The target is a glutaredoxin family protein from Caballeronia.

Target sequence: MTSASGAPFVLYGRAWCHLCEDMRAELEPIAAHHGKAIEWIDIDEDPLLEARYDERVPVLTLDGVELCQYRLDPRAVYAALGAREP

Starting nanobody, numbered sequentially along the chain: QVQLQESGGGLVQPGGSLRLSCAASGFPFSNYDMYWVRQAPEKGLEWVSTIEASDGSTYYKDSVKGRFTVSRDNAKNTLYLQMNSLKPEDAAQYYCATLDLTNGPKEYRGQGTQVTVSS

Co-folded model of the target and the binder:
């Protein structure tokens, strides 16, 4: 298990969400390469998170900054990591 | 330290009105989305309303639309909820809340104010 360096990516999603599963799967190799953990958060378990993210999931953040929603945006992810997209 | 203090609850008859206030301190209030949530006895916490910091957009749970109005006064660091046409199902402990997303989601809530609706 790669040790996380700095704050993890936070991926807001919900169960039975195909787009959420797709974003997580696409993010996983990028996060692993850069030593970043991914924290998965089910918004349906917290009414404030549900209120904020309902109909917007999946939403990916780093350090509280929203990077993308619905589909992974690799350009935004690499920019947040301070890296160039391959 | 984040502090949120609700007030304005009380006993009201069905069809009545109440105005709740939430005094905020310990954070840059004008930069944070604010929420009203409520909890009836033996029930989970339920979202009621949101007001966004960015443009003041407001959102409401369907069952309160047209009856409740959320507003904020950034100069006074105060959040408001105007509740009109109150129904027995609106009776609950009402809380104001905010989220700090910088280090993962962290929720802050006040102590709450009780709203009771009875004939």
């Amino acid at each position: 298990m790669t040790s996380a360096s700095g704050a993890p990516f936070v991926l807001y999603g919900r169960a039975w969400c195909h787009l959420c599963e797709d974003m997580r799967a696409e993010l996983e190799p990028i996060a692993a390469h850069h030593g970043k953990a991914i924290e998965w958060i089910d918004i349906d378990e917290d009414p404030l998170l549900e209120a904020r993210y309902d109909e917007r999931v999946p939403v990916l953040t780093l350090d509280g900054v929203e990077l993308c929603q619905y589909r992974l945006d690799p350009r935004a992810v690499y920019a947040a990591l301070g890296a160039r997209e391959p | 330290q984040v502090q949120l203090q609700e007030s304005g609850g009380g006993l009201v008859q069905p069809g009545g009105s109440l105005r709740l206030s939430c005094a905020a301190s310990g954070f840059p209030f004008s930069n944070y989305d604010m929420y009203w949530v409520r909890q009836a006895p033996e029930k989970g916490l339920e979202w009621v309303s949101t007001i966004e910091a960015s443009d003041g957009s407001t959102y409401y749970k369907d069952s309160v639309k047209g009856r409740f109005t959320v507003s904020r006064d950034n100069a006074k660091n105060t959040l408001y909820l105007q509740m009109n046409s109150l129904k027995p199902e609106d009776a609950a402990q009402y809380y104001c809340a905010t989220l700090d997303l910088t280090n993962g989601p962290k929720e802050y809530r006040g102590q709450g104010t009780q709203v009771t609706v009875s004939s």

All structures and binding effects described here are computed predictions rather than measurements.

## Variant 1: D33E, L99F, T102Y, P105M

The starting nanobody, our first template, has no reliable placement on the target, so its contacts are unknown. What happens with D33E in its CDR1 loop and L99F, T102Y and P105M in CDR3?

Result: The variant is predicted to bind worse. It also lacks a reliable placement, leaving no contacts to explain the difference, and the template stays.

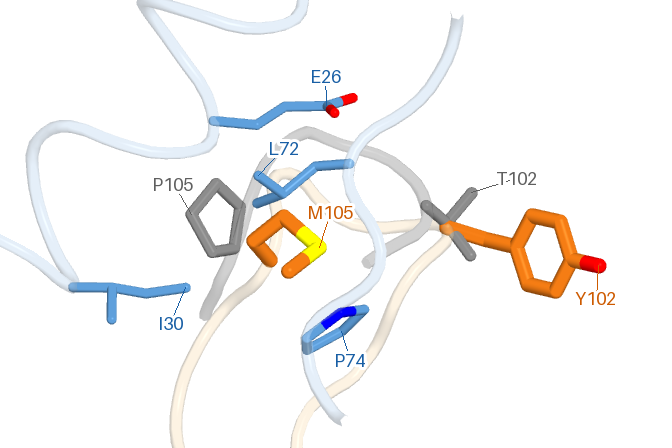
Binder mutations P105M and T102Y, with the old binder overlaid on the new pose, show old side chains in gray, new ones in orange and target E26, I30, L72 and P74 in blue. Throughout, dashed lines are the polar contacts of just the one model drawn; the text follows the consensus of the predictions, so the two can differ.

## Variant 2: E107S

What if E107S replaces a CDR3 glutamate, its contacts likewise unknown, with a small, neutral serine?

Result: This is predicted to boost binding, and the variant becomes the template. The nanobody now has a defined pose, with S107 hydrogen bonding to target D46. Glutamate would plausibly repel that aspartate, whereas a hydroxyl can pair with it.

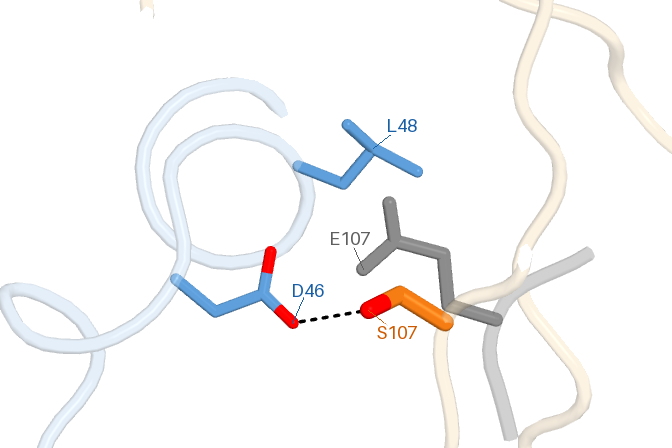
Binder E107S is shown with target D46 and L48.

## Variant 3: T102S, G104K

In CDR3, T102 grazes target D63 and G64, and G104 has no consistent partner. How do T102S and G104K fare?

Result: The pair is predicted to bind far more tightly, and both enter the template. The backbone of S102 hydrogen bonds to that of target loop residue G64, while K104 lies against target strand residue E39 and forms a salt bridge. Serine may let the backbones approach more closely, but either mutation could drive the gain.

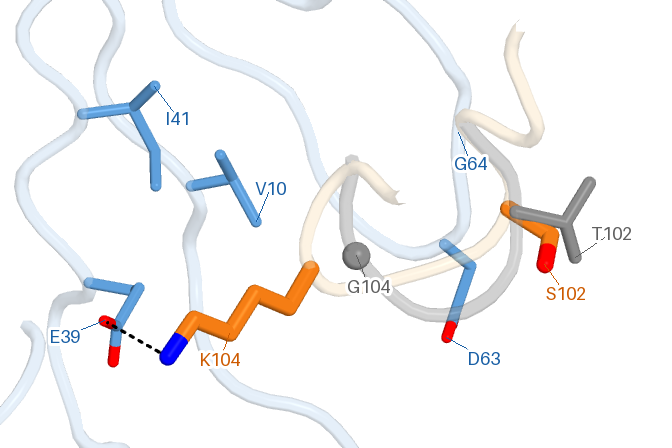
Binder G104K and T102S appear with target V10, E39, I41, D63 and G64.

## Variant 4: D33L, S102T, P105Q, S107K

Binder D33 forms a salt bridge with target R52, and P105 nestles against target Y12, I41 and L49. S102 and S107 hydrogen bond to target G64 and D46, respectively. What do D33L, S102T, P105Q and S107K do?

Result: They are predicted to diminish binding sharply, and the pose becomes uncertain. Losing the salt bridge and putting polar glutamine on a hydrophobic patch are both plausible causes.

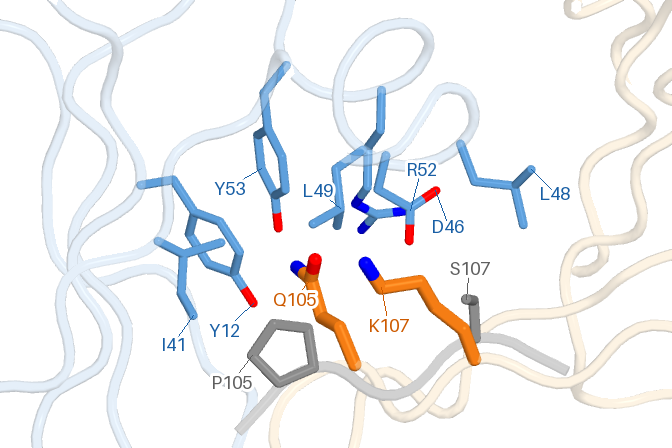
Binder P105Q and S107K are overlaid on the template's pose with target Y12, I41, D46 and L49.

## Variant 5: D33I, A97Y, L101F, S102Y

Binder A97 rests on target L48, D33 and L101 both meet target R52, and S102 bonds to target G64. How does the interface respond to D33I, A97Y, L101F and S102Y?

Result: The variant heavily underperforms in silico and cannot be placed reliably. Three new aromatic rings may crowd the interface, and isoleucine cannot supply aspartate's charge.

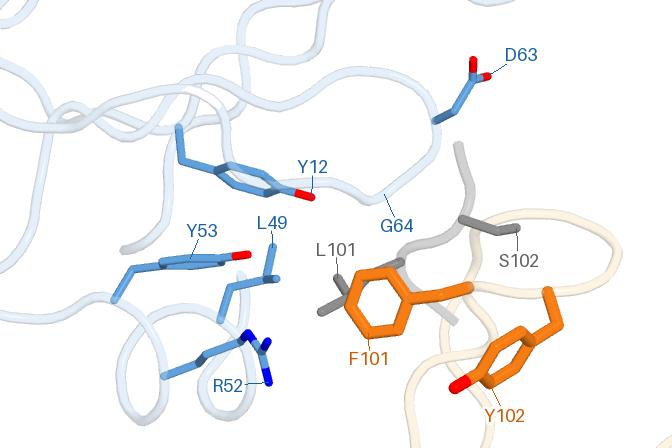
Binder L101F and S102Y are overlaid on the template's pose with target R52, Y53, D63 and G64.

## Variant 6: D55N, T58R

Neither D55 nor T58 in CDR2 keeps contact with the target. Does making this loop more positive with D55N and T58R matter?

Result: Predicted binding is about the same, so the template is retained. The new residues find no steady partner either, which probably explains the indifference to charge.

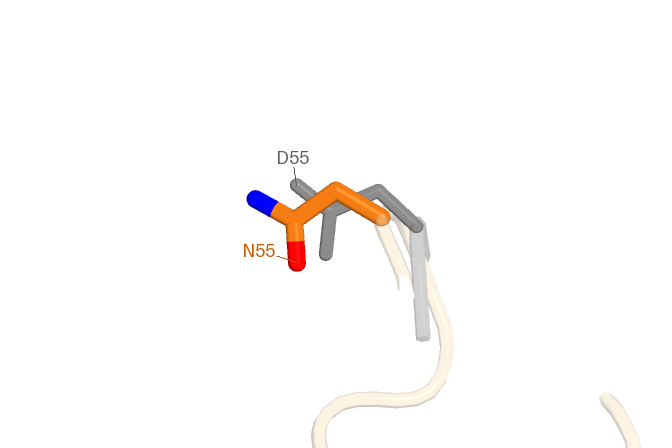
Binder D55N is shown with no target residue near enough to draw.

## Variant 7: A53S

A53, also in CDR2, has no lasting target contact. What does adding a hydroxyl through A53S do?

Result: The variant performs much like the template in silico and is not adopted. Serine, too, makes no lasting contact.

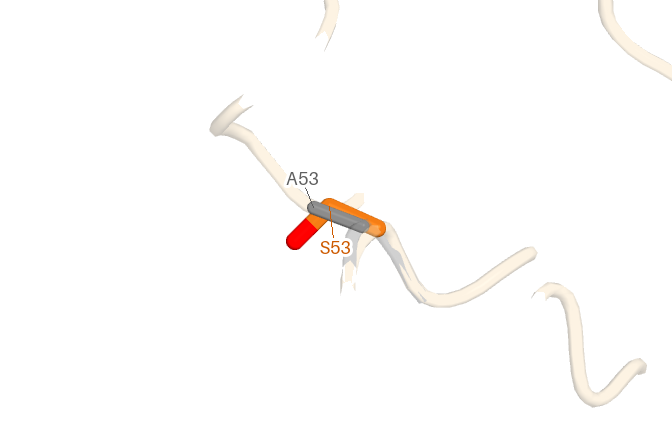
Binder A53S appears with no target residue in drawing range.

## Variant 8: L99F

CDR3 residue L99 sits against L48 and L49 on a target helix. What comes of L99F, which offers a larger hydrophobic group?

Result: The nanobody is predicted to bind far more weakly, with no dependable pose. This lone mutation suggests that hydrophobicity is not enough here: the rigid ring probably fits poorly where leucine sits.

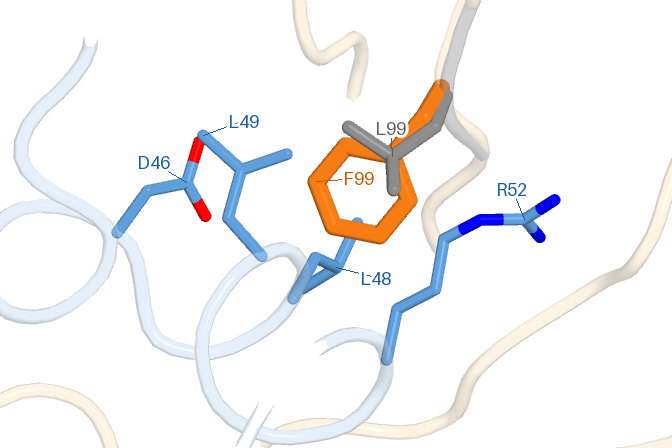
Binder L99F is overlaid on the template's pose with target D46, L48, L49 and R52.

## Variant 9: D33E, Y35W

In CDR1, D33 pairs with target R52 and Y35 leans on target L48. What if D33E and Y35W enlarge both while keeping similar chemistry?

Result: Much worse binding is predicted, and the placement becomes unreliable. The acid and an aromatic ring remain, so size may be the problem at one or both positions.

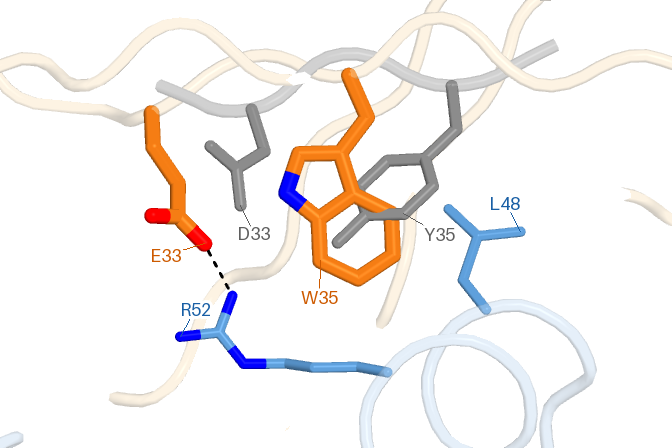
Binder Y35W and D33E are shown with target L48 and R52.

## Variant 10: D33I, N103D, P105L, S107T

Binder N103 only brushes target A7, P8, V10 and Y12. D33 engages target R52, P105 the target's Y12, I41 and L49, and S107 target D46. How do D33I, N103D, P105L and S107T perform?

Result: Together they are predicted to diminish binding greatly, leaving no trustworthy pose. Removing the charge that pairs with target R52 could contribute, as could losing proline's constraint on the loop.

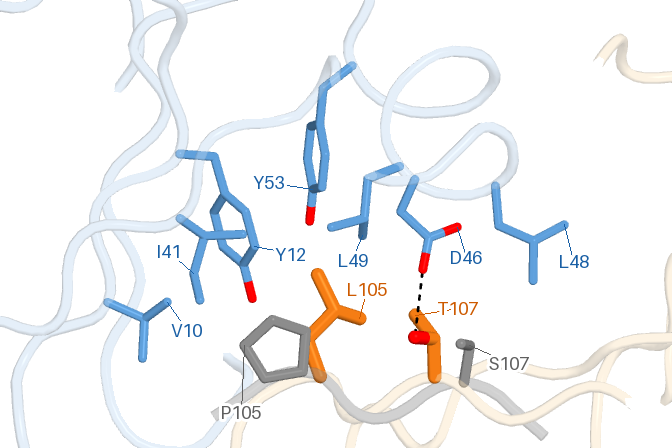
Binder P105L and S107T appear with target Y12, I41, D46 and L49.

## Variant 11: L99N

What happens when L99N turns the binder leucine touching target L48 and L49 into a polar residue of similar size?

Result: The variant is predicted to bind far worse and has no settled pose. An amide is probably a poor partner for two leucines. Taken with L99F, this suggests the position needs both hydrophobicity and a leucine-like shape.

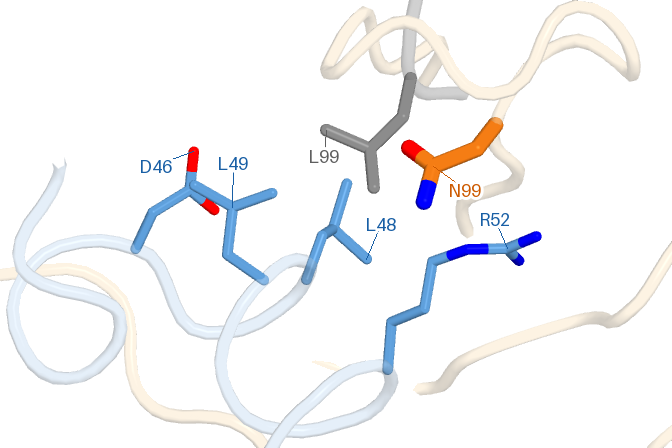
Binder L99N is shown with target D46, L48, L49 and R52.

## Variant 12: N31S, S54G, N103G, K104V

Binder N31 and S54 lack steady contacts, N103 skims target A7, P8, V10 and Y12, and K104 makes its salt bridge with target E39. What follows from N31S, S54G, N103G and K104V?

Result: This variant outperforms the template in silico, and all four mutations carry forward. V104 still presses against target E39, G103 grazes target V10 and Y12, and S31 and G54 remain unengaged. The salt bridge therefore seems dispensable, though the contacts do not explain the gain.

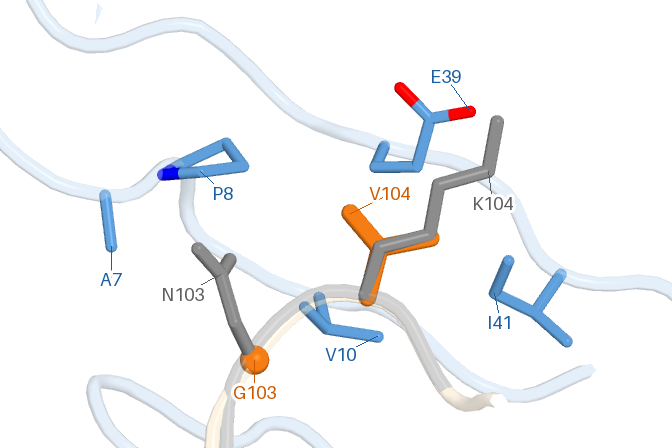
Binder K104V and N103G appear with target A7, P8, V10, E39 and I41.

## Variant 13: S102T, V104G

Binder S102 bonds to the backbone of target G64, and V104 rests on target E39. What if S102T and V104G restore the starting residues?

Result: Binding is predicted to be much weaker. T102 loses the hydrogen bond and only brushes target G64, while G104 scarcely reaches target V10 and E39. Either loss could loosen this stretch of CDR3.

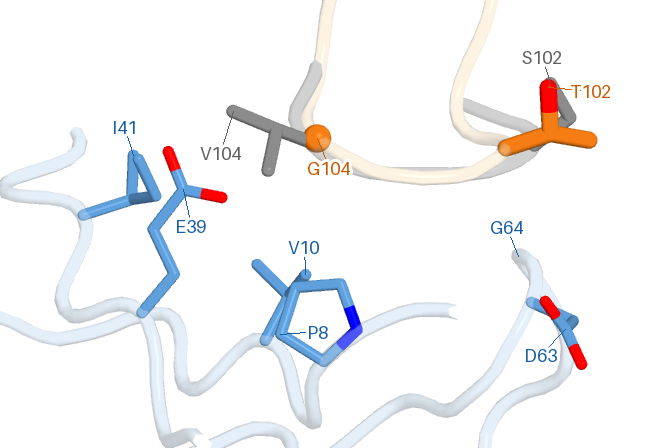
Binder V104G and S102T are shown with target V10, E39, D63 and G64.

## Variant 14: G103N, V104G

Binder G103 lightly touches target V10 and Y12, and V104 meets target E39. How do G103N and V104G fare with S102 left in place?

Result: The variant underperforms by a wide margin in silico. Neither new residue holds a contact, and the unchanged S102 loses its backbone bond to target G64. That bond apparently depends on how neighboring residues shape the loop.

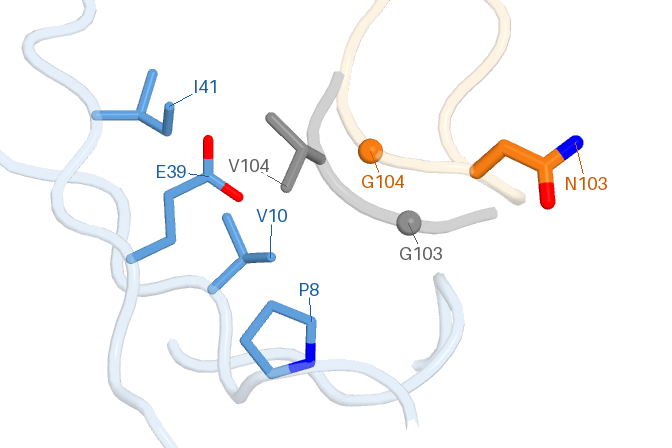
Binder V104G and G103N appear with target P8, V10, E39 and I41.

## Variant 15: L101Y, S102M

Binder L101 lies along target R52, next to the bond between S102 and target G64. What is the effect of L101Y and S102M?

Result: The pair is predicted to bind far worse, and no clear pose emerges. Both side chains grow, so crowding is a reasonable guess, though neither is tested alone.

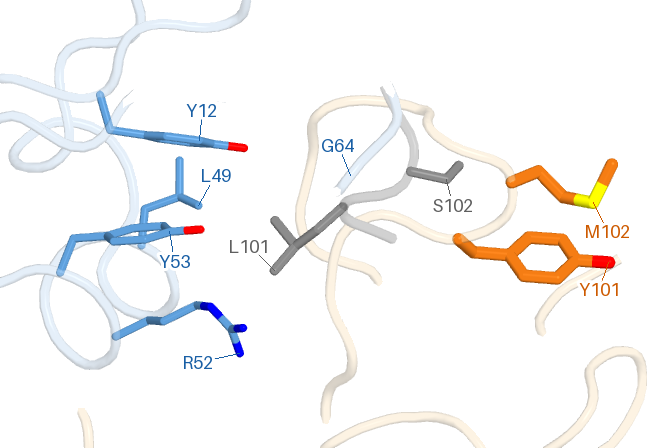
Binder L101Y and S102M are overlaid on the template's pose with target Y12, L49, R52, Y53 and G64.

## Variant 16: P28A, S102T, V104G, S107I

Binder P28 has no regular partner, while S102, V104 and S107 engage target G64, E39 and D46, respectively. Where do P28A, S102T, V104G and S107I lead?

Result: They are predicted to diminish binding substantially. A28 stays unengaged, T102 and G104 make only glancing contacts, and I107 touches target D46 without serine's hydrogen bond. Binder R109 gains a salt bridge to target D46, apparently too little to compensate.

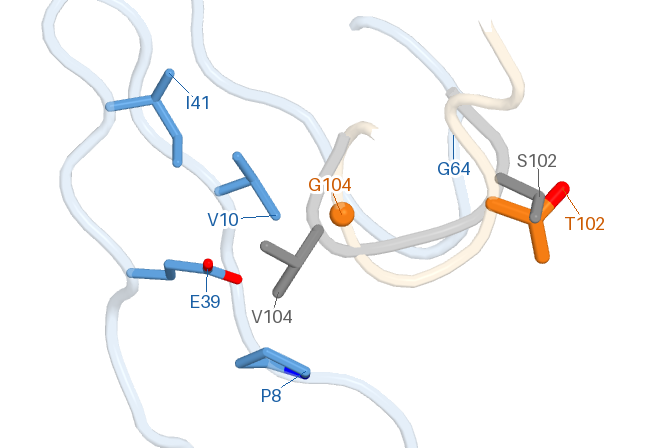
Binder V104G and S102T are shown with target P8, V10, E39, I41 and G64.

## Variant 17: V104I

Binder V104 sits against target E39. What does one extra carbon, through V104I, change?

Result: Predicted binding is essentially unchanged, and the template keeps valine. I104 reaches target P8 as well as E39, suggesting that there is room for the larger residue but that valine already packs well enough.

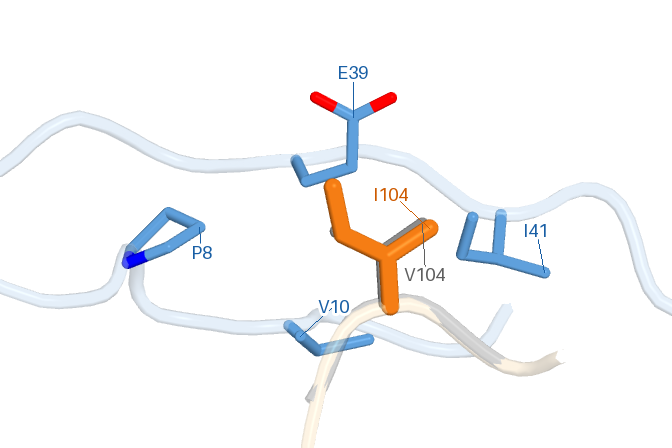
Binder V104I appears with target P8, V10, E39 and I41.

## What this target wants

The best design is variant 12, predicted to bind far better than the start and with a confidently modelled interface. Relative to the starting nanobody, it carries N31S, S54G, T102S, N103G, G104V and E107S.

Final sequence: QVQLQESGGGLVQPGGSLRLSCAASGFPFSSYDMYWVRQAPEKGLEWVSTIEAGDGSTYYKDSVKGRFTVSRDNAKNTLYLQMNSLKPEDAAQYYCATLDLSGVPKSYRGQGTQVTVSS

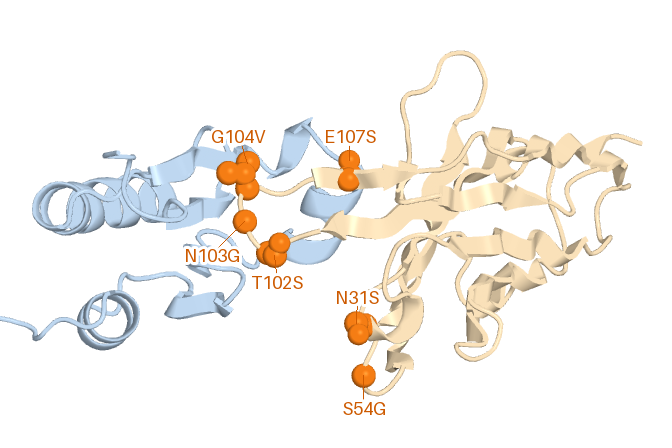
The whole final complex shows the target in pale blue and the binder in pale orange, with side chains that differ from the start as orange spheres.

The predictions favor a close hydrophobic fit around the target's helical residues. Binder Y35, A97 and L99 gather on target L48, L99 also meets target L49, and framework L45 and W47 cover target P47 and A51. Leucine at 99 has direct support, since both an aromatic and a polar replacement sharply weaken predicted binding. Target R52 takes a salt bridge from binder D33 and packing from L101, while binder P105 fits against target Y12, I41 and L49. Those three binder residues look worth keeping, although they are only ever mutated in combinations.

Elsewhere in CDR3, the predictions favor a small hydroxyl side chain at 107 facing target D46. On the evidence of grouped mutations, they also favor serine at 102, with its backbone bonded to target G64, and valine or isoleucine at 104 against target E39, where a positive charge appears unnecessary. Mutations confined to CDR2 make little difference. The models argue against glutamate at 107, glycine at 104, removing the acid at 33, and adding bulky rings around the target helix.